# Antibody substitutions against a DUF504 protein

Our target is a DUF504 domain-containing protein from Chloroflexota: MITLLVHINNAEPIKLDVDTVPEPTDSVLIGKNPREKTEREVGWIEDGVTTIVLPWHRINYIEILPAPSDETEFPMPFRDS

We start from this antibody Fv, numbered sequentially along each chain: VH: EVQLVQSGAEVKKPGSSVKVSCKASGYSFPTDAISWVRQAPGQGLEWMGVIILIFDYINYAQKFQGRVTITADESTSTAYMELSSLRSEDTAVYYCARRNILALESVTYWGQGTLVTVSS VL: NFMLTQPHSVSESPGKTVTISCTRSSGIIKLYAVQWYQQRPGSAPTTVIYEYKNRASGVPDRFSGSIDSSSNSASLTISGLKTEDEADYYCQSAAGMLNPGVFGGGTKLTVL

Modelled complex:
Amino acid sequence: MITLLVHINNAEPIKLDVDTVPEPTDSVLIGKNPREKTEREVGWIEDGVTTIVLPWHRINYIEILPAPSDETEFPMPFRDS
Amino acid sequence: EVQLVQSGAEVKKPGSSVKVSCKASGYSFPTDAISWVRQAPGQGLEWMGVIILIFDYINYAQKFQGRVTITADESTSTAYMELSSLRSEDTAVYYCARRNILALESVTYWGQGTLVTVSS
Amino acid sequence: NFMLTQPHSVSESPGKTVTISCTRSSGIIKLYAVQWYQQRPGSAPTTVIYEYKNRASGVPDRFSGSIDSSSNSASLTISGLKTEDEADYYCQSAAGMLNPGVFGGGTKLTVL
């Protein structure tokens, strides 16, 4: 899971969670759990909304935030070749 | 929970077409990503294409471009895959695979498969 | 375009642990959703893991998914192997937010 900070025209930026980063051929941005940068509920999004779809023309730019520690990564996988 | 029922097995001659259906029961349809996937005897899974009605999005694997048409009927919660100019190597089990791309838990559900046999 | 490479087969004894890898040829795998499917002989595939590490409903917690960034691979790990785990396993990795992407070649798991 990847968290984006999405800078939207004429609004405060919002955080969205995605399972795949946006690709140039995607027609929209789909994100989950919309929230403020401070992790509070976004005031202009209806209560109970868990998924938001944004057209590209509403977006200034997107920051792909570094993951906090990913607890599923292990320090030393090995493989036979 | 989610049930996907596909149309029955078909025997076709080379050069003809087949249209396979996939009906969902018990949930809303327009937010599904509906993929068609085939599996030739003894072979792996091969992705053919996807339709997402709410976005007017269709994408076909290059191998099938020009021969495959994927459509959906929202009123009946049914997706269709039509493959034309059939050859013997198109003999396979054809699966629909569906997931709600707007759900928090976007789990893929599979139809039971439809055997299509192409023989002279 | 990219490929997903899986070992053709793996085997292990009941009660042991097996790991099945899925290596993505281009694009950083952790930036794309990964699914894992189980297919028993004569049956349709079923979802085991969605979005890297999330188990589908009814899947035992001895199944787990992970990412190894250094090898650009995803892994399905099955601990406490049971004979009922004998099946083919496929990974799938997204090609975009709307494009679910191709499958790996599949791995036959034998429980000896």

The structures are computer models, and every effect on binding is predicted from them rather than measured.

## Heavy Ser106Glu and light Glu51Lys

Heavy Ser106 grazes target Lys32. Light Glu51 forms a salt bridge with that lysine, but also lies against the like-charged target Asp19. The mutant ranks lower than the starting design, which remains our baseline. Its pose is uncertain, but losing the bridge may cost more than relieving the repulsion gains.

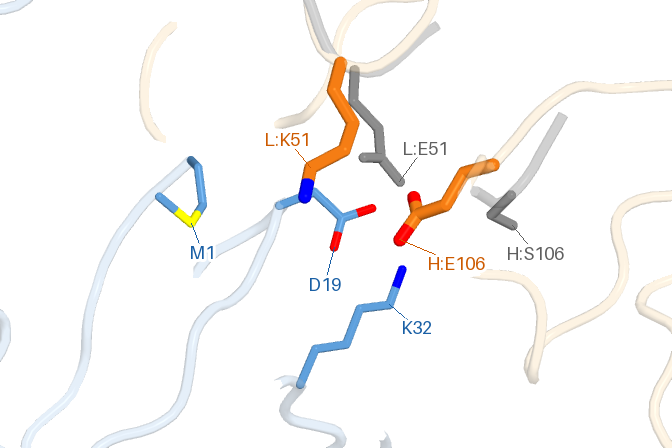
Light Glu51Lys and heavy Ser106Glu are overlaid on the baseline pose, with old side chains gray, new ones orange, and target Met1, Asp19 and Lys32 blue. Throughout, dashed lines are the polar contacts of just the one model drawn; some don't hold up in repeat predictions, and the text doesn't count them.

## Heavy Pro30Ile and light Ala94Pro

Here we remove one proline and add another. Heavy Pro30 has no lasting target contact, while light Ala94 rests against target Thr20. Predicted affinity is lower. We get no reliable structure, though the new proline might distort light CDR3.

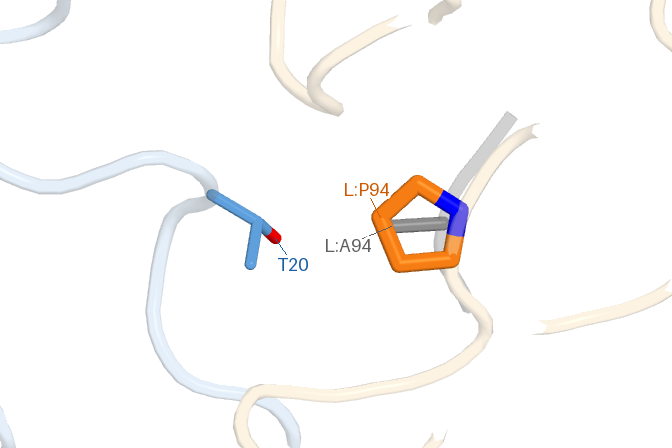
Light Ala94Pro is shown with target Thr20.

## Heavy Phe55Tyr with light Tyr32Asn, Tyr52Asn and Leu98Ile

Heavy Phe55 covers target Val28, Ile30 and Val53. Light Tyr32 meets target Thr20 and hydrogen-bonds to Glu23, light Tyr52 skims target Met1 and Asp19, and the light Leu98 backbone bonds to target Asp26. This mutant underperforms in silico. Its contacts are unresolved; a hydroxyl on a nonpolar patch and the loss of aromatic rings are both plausible costs.

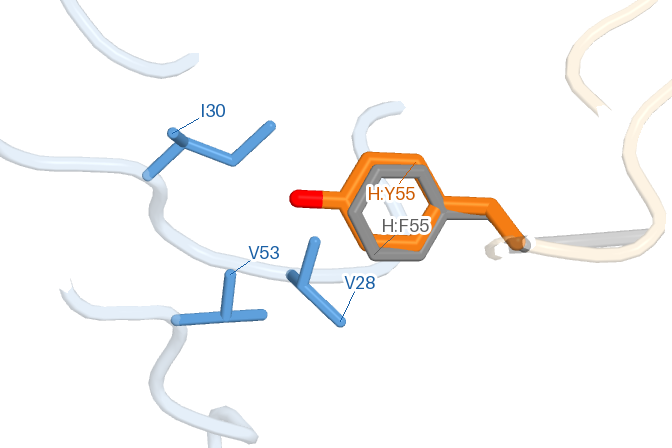
Heavy Phe55Tyr is overlaid on the baseline pose beside target Val28, Ile30 and Val53.

## Light Leu31Asp and Leu98Ile

Light Leu31 nestles against target Ile2 and Val21, pairing backbones with the valine, while light Leu98 has its backbone bond to target Asp26. Together, these substitutions are expected to hurt. Without a dependable pose, we can only suspect that aspartate suits those hydrophobic neighbors poorly.

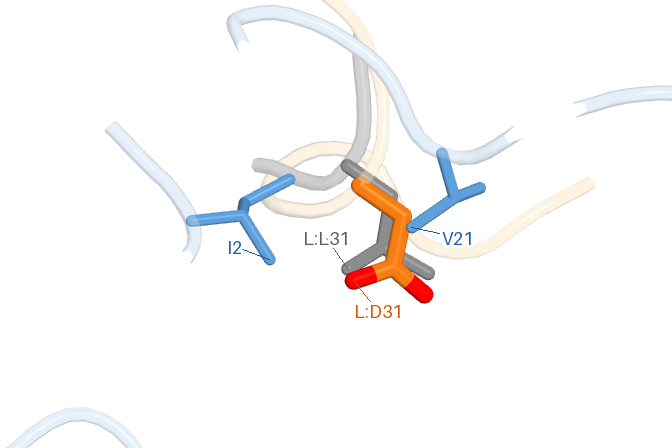
Light Leu31Asp appears with target Ile2 and Val21.

## Heavy Phe55Met with light Leu31Ile, Met97Thr and Leu98Asn

Light Met97 lies among target Val18, Pro22, Asp26, Leu29 and Ile30, next to light Leu98. Heavy Phe55 and light Leu31 cover the hydrophobic patches we have just seen. The combination ranks lower. It cannot be placed reliably, but reshaping so many nonpolar side chains may loosen the fit.

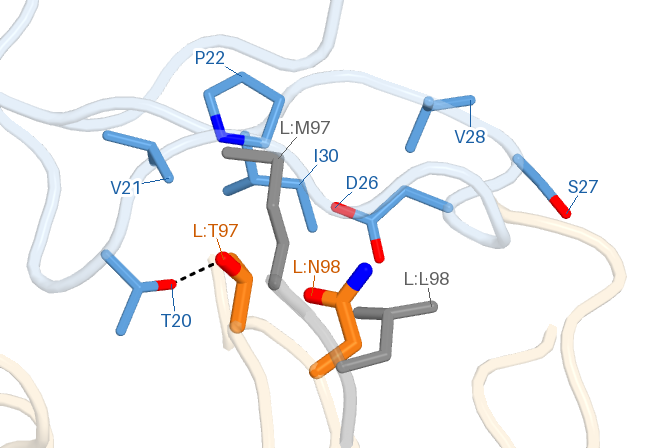
Light Met97Thr and Leu98Asn are shown with target Thr20, Pro22, Asp26 and Ile30.

## Heavy Ile101Glu and Leu104Phe with light Ala95Gly and Gly96Ser

Heavy Leu104 leans on target Lys32 and Thr50. The others make glancing contacts: heavy Ile101 with target Ile30, and the light pair around target Glu23. The set is predicted to destabilize the complex. No clear pose emerges, although a charge near target Ile30 could be unfavorable.

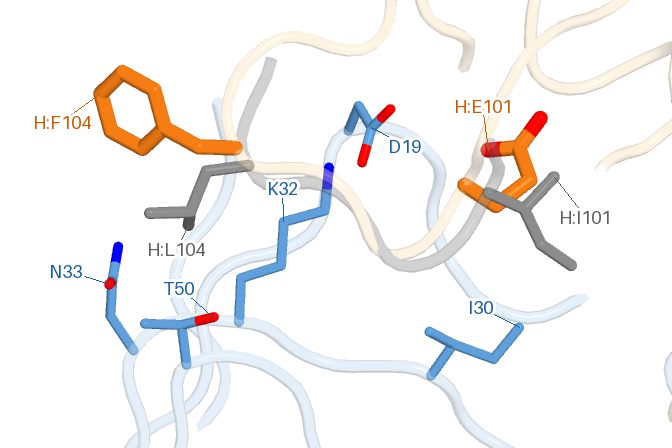
Heavy Leu104Phe and Ile101Glu are overlaid on the baseline pose near target Ile30, Lys32 and Thr50.

## Heavy Leu102Phe and light Tyr32Trp

Now both side chains grow. Heavy Leu102 holds target Thr51 through packing and a backbone hydrogen bond, and light Tyr32 engages target Thr20 and Glu23. Predicted affinity falls. The geometry is uncertain, but larger rings may fit poorly, and tryptophan lacks tyrosine's hydroxyl.

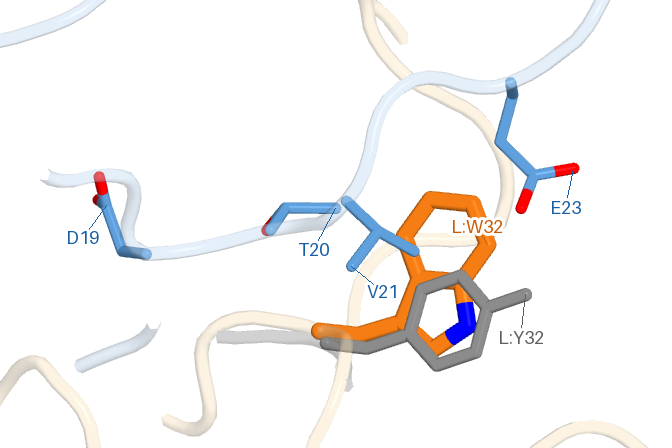
Light Tyr32Trp is superimposed on the baseline pose by target Thr20 and Glu23.

## Heavy Leu104Gly with light Leu31Lys, Glu51Gly and Tyr52Met

Recall that heavy Leu104 and light Glu51 both contact target Lys32. Light Leu31 meets target Ile2 and Val21, and light Tyr52 brushes target Met1 and Asp19. The mutant underperforms in silico. We have no trustworthy pose, but the glycines presumably give up useful side-chain contacts, and lysine brings charge to a nonpolar spot.

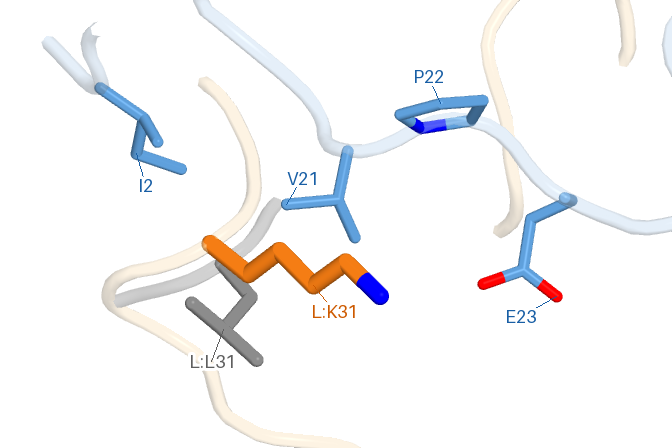
Light Leu31Lys is overlaid on the baseline pose near target Ile2 and Val21.

## Heavy Leu102Glu and light Tyr32Val

We return to heavy Leu102, on target Thr51, and light Tyr32, on target Thr20 and Glu23. This pair ranks below the starting design. Its contacts cannot be assigned, though losing the tyrosine's hydrogen bond could matter here, as with asparagine and tryptophan.

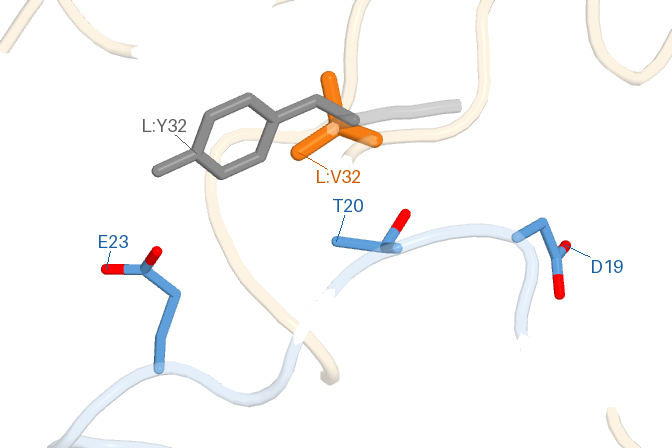
Light Tyr32Val is laid onto the baseline pose with target Asp19, Thr20 and Glu23.

## Heavy Tyr57Thr and light Met97Gln

Heavy Tyr57 makes no consistent contact, while light Met97 occupies the largely nonpolar site around target Val18, Pro22, Leu29 and Ile30. The mutant ranks far higher and becomes our baseline.

Light Gln97 hydrogen-bonds to the backbone of target Thr20 and Ile30, lies against both and Pro22, and keeps the backbone bond to Asp26. Light Leu98 gains packing against target Asp26, while heavy Thr57 only grazes target Ser27. The glutamine amide probably satisfies backbone groups that methionine cannot, although we cannot separate the two substitutions.

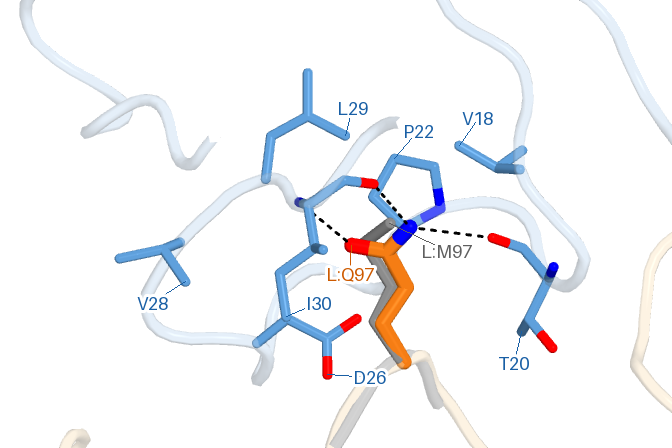
Light Met97Gln is shown among target Val18, Thr20, Pro22, Asp26 and Ile30.

## Heavy Arg99Asp with light Lys30Asn, Leu31Met and Gln97Lys

In this baseline, heavy Arg99 forms a salt bridge with target Asp19, and light Lys30 with target Asp70. Light Leu31 still meets target Ile2 and Val21, and light Gln97 has its new bonds. Predicted affinity is far lower. The pose is unresolved, but losing the bridges and the glutamine amide could each contribute.

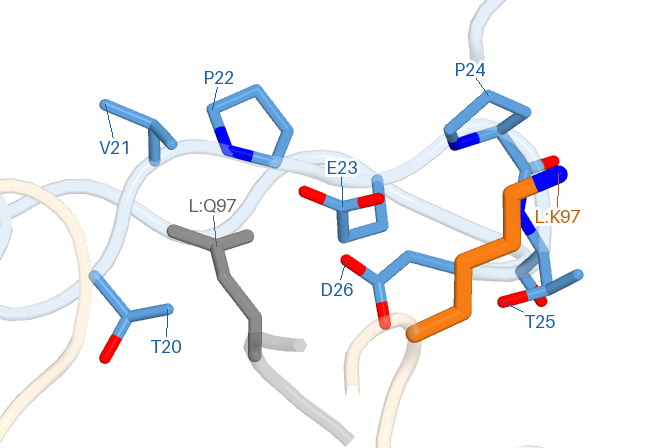
Light Gln97Lys is overlaid on the baseline pose near target Thr20, Pro22 and Asp26.

## Heavy Leu102Lys and light Gln97Tyr

Heavy Leu102 now touches target Ile30 as well as Thr51, and light Gln97 links target Thr20 and Ile30. These replacements are expected to hurt greatly. No dependable structure results; tyrosine may be too bulky for the glutamine site, and lysine too polar for the leucine site.

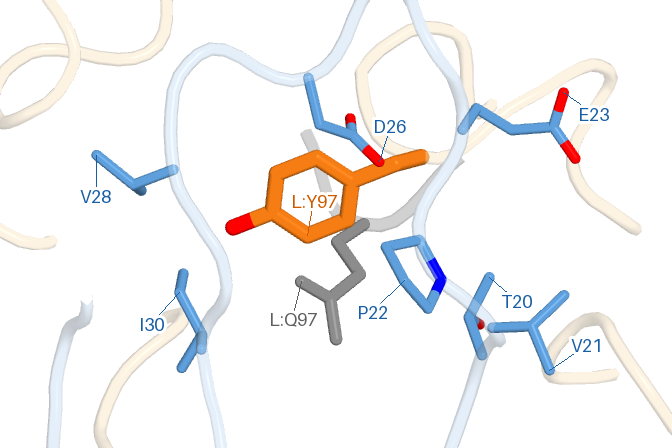
Light Gln97Tyr is superimposed on the baseline pose among target Thr20, Pro22, Asp26 and Ile30.

## Light Ile28Leu and Tyr52Phe

Light Ile28 has no lasting contact, and light Tyr52 at this stage hydrogen-bonds to the backbone of target Met1. The mutant outperforms the baseline in silico, so we carry both substitutions forward. Light Phe52 gives up that bond and settles against target Asp19, while light Leu28 stays off the interface. Better ring packing may be responsible, though the leucine could act indirectly.

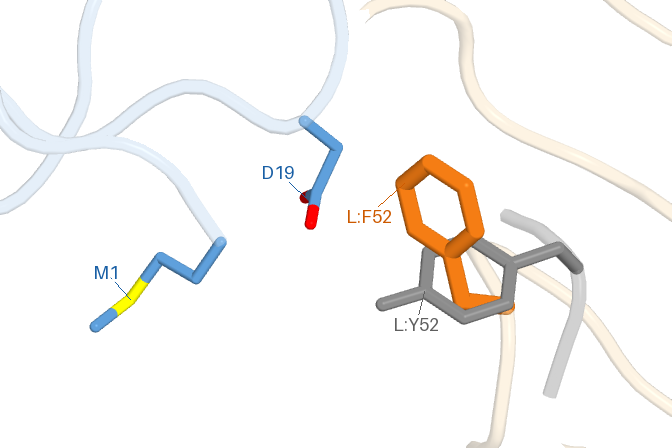
Light Tyr52Phe appears with target Met1 and Asp19.

## Heavy Arg99Lys, Leu104Trp and Glu105Lys with light Ala56Pro

Heavy Leu104 rests on target Lys32 and Thr50, with a backbone bond to the lysine. The other three, now including heavy Arg99, make no persistent contact. The set is predicted to stabilize the complex, and it becomes the baseline.

Heavy Trp104 packs against target Lys32 alone, the other three still lack steady partners, and light Leu31 loses contact with target Ile2. A broad ring along the lysine might help, as might added positive charge near an acidic target, but the contacts do not clearly explain the gain.

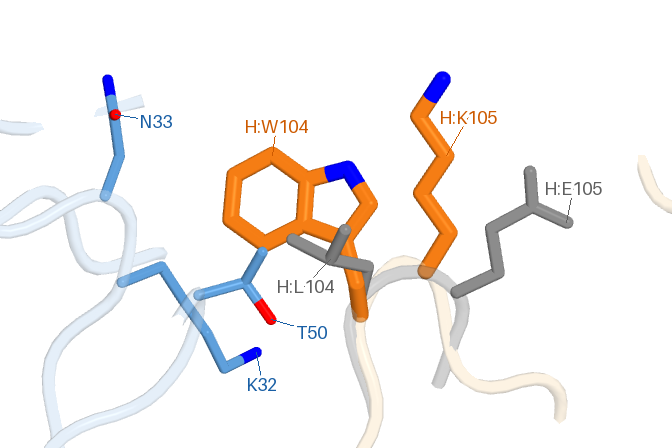
Heavy Leu104Trp and Glu105Lys are shown with target Lys32, Asn33 and Thr50.

## Heavy Leu102Phe and Trp104Leu with light Phe52Tyr and Asn54Lys

Two substitutions are reversions, at heavy Trp104 on target Lys32 and light Phe52 on target Asp19. Heavy Leu102 contacts target Ile30 and Thr51, while light Asn54 has no regular partner. This mutant ranks far lower.

Both reverted residues only brush their partners. Heavy Phe102 keeps its hold on target Thr51 but trades Ile30 for Val53, and light Lys54 adds no steady contact. Weaker packing at several sites is the likely cost.

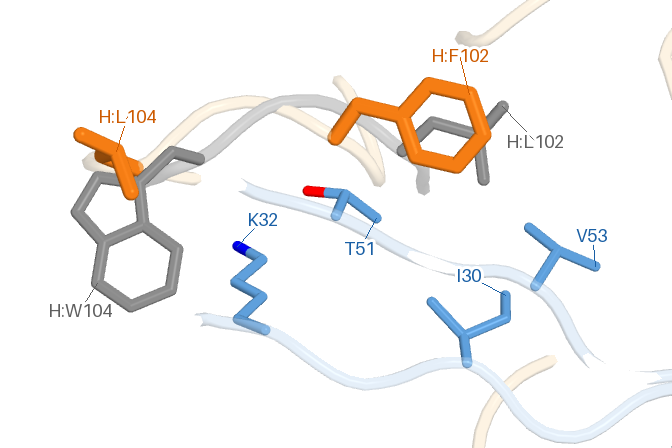
Heavy Leu102Phe and Trp104Leu appear with target Ile30, Lys32, Thr51 and Val53.

## Heavy Phe55Tyr and Thr57Ile

Heavy Phe55 still covers target Val28, Ile30 and Val53, and heavy Thr57 skims target Ser27. Predicted affinity drops sharply. Heavy Tyr55 keeps both valines but loses target Ile30, and heavy Ile57 remains peripheral. Heavy Trp104 gains target Asn33 and light Leu31 regains target Ile2, apparently without compensating. The hydroxyl may shift the ring on its hydrophobic patch, though the isoleucine could share the blame.

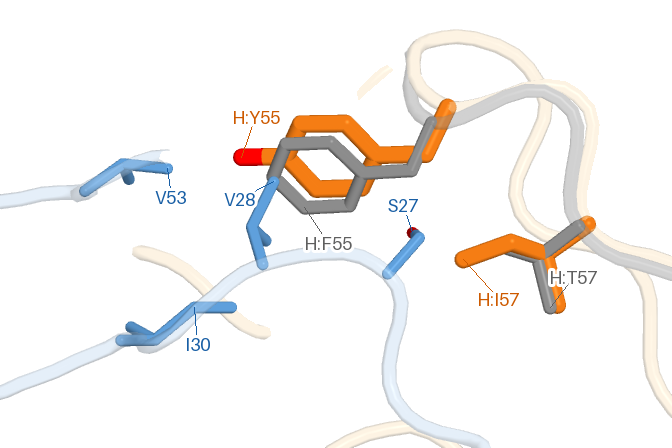
Heavy Phe55Tyr and Thr57Ile are shown with target Ser27, Val28, Ile30 and Val53.

## What this target wants from a binder

The best design carries heavy Tyr57Thr, Arg99Lys, Leu104Trp and Glu105Lys, with light Ile28Leu, Tyr52Phe, Ala56Pro and Met97Gln. It ranks far higher than the start: VH: EVQLVQSGAEVKKPGSSVKVSCKASGYSFPTDAISWVRQAPGQGLEWMGVIILIFDTINYAQKFQGRVTITADESTSTAYMELSSLRSEDTAVYYCARKNILAWKSVTYWGQGTLVTVSS VL: NFMLTQPHSVSESPGKTVTISCTRSSGLIKLYAVQWYQQRPGSAPTTVIYEFKNRPSGVPDRFSGSIDSSSNSASLTISGLKTEDEADYYCQSAAGQLNPGVFGGGTKLTVL

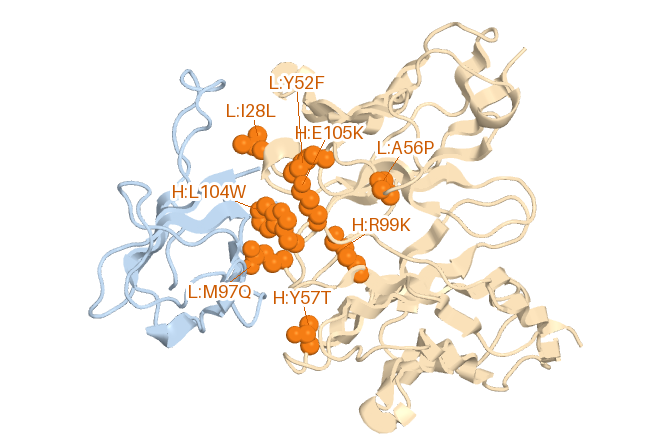
The final complex has the target in pale blue, the binder in pale orange, and side chains that differ from the start as orange spheres.

The predictions favor glutamine at light 97, reaching the backbone of target Thr20 and Ile30. Around it they favor nonpolar packing, with heavy Phe55 on target Val28, Ile30 and Val53, and heavy Leu102 on target Ile30 and Thr51. They also prefer the rings of heavy Trp104 on target Lys32 and light Phe52 on target Asp19.

Light Leu31, Tyr32 and Ala33 hold target Asp19 through Val21 and Glu23 by packing and hydrogen bonds. The backbones of heavy Leu102 and Ala103 and light Gln97 and Leu98 supply further bonds.

The models disfavor mutants with charge at light 31 or heavy 102, lysine or tyrosine at light 97, tyrosine at heavy 55, proline at light 94, or a replacement for light Tyr32. Because every mutant combines substitutions, each of these preferences remains an inference.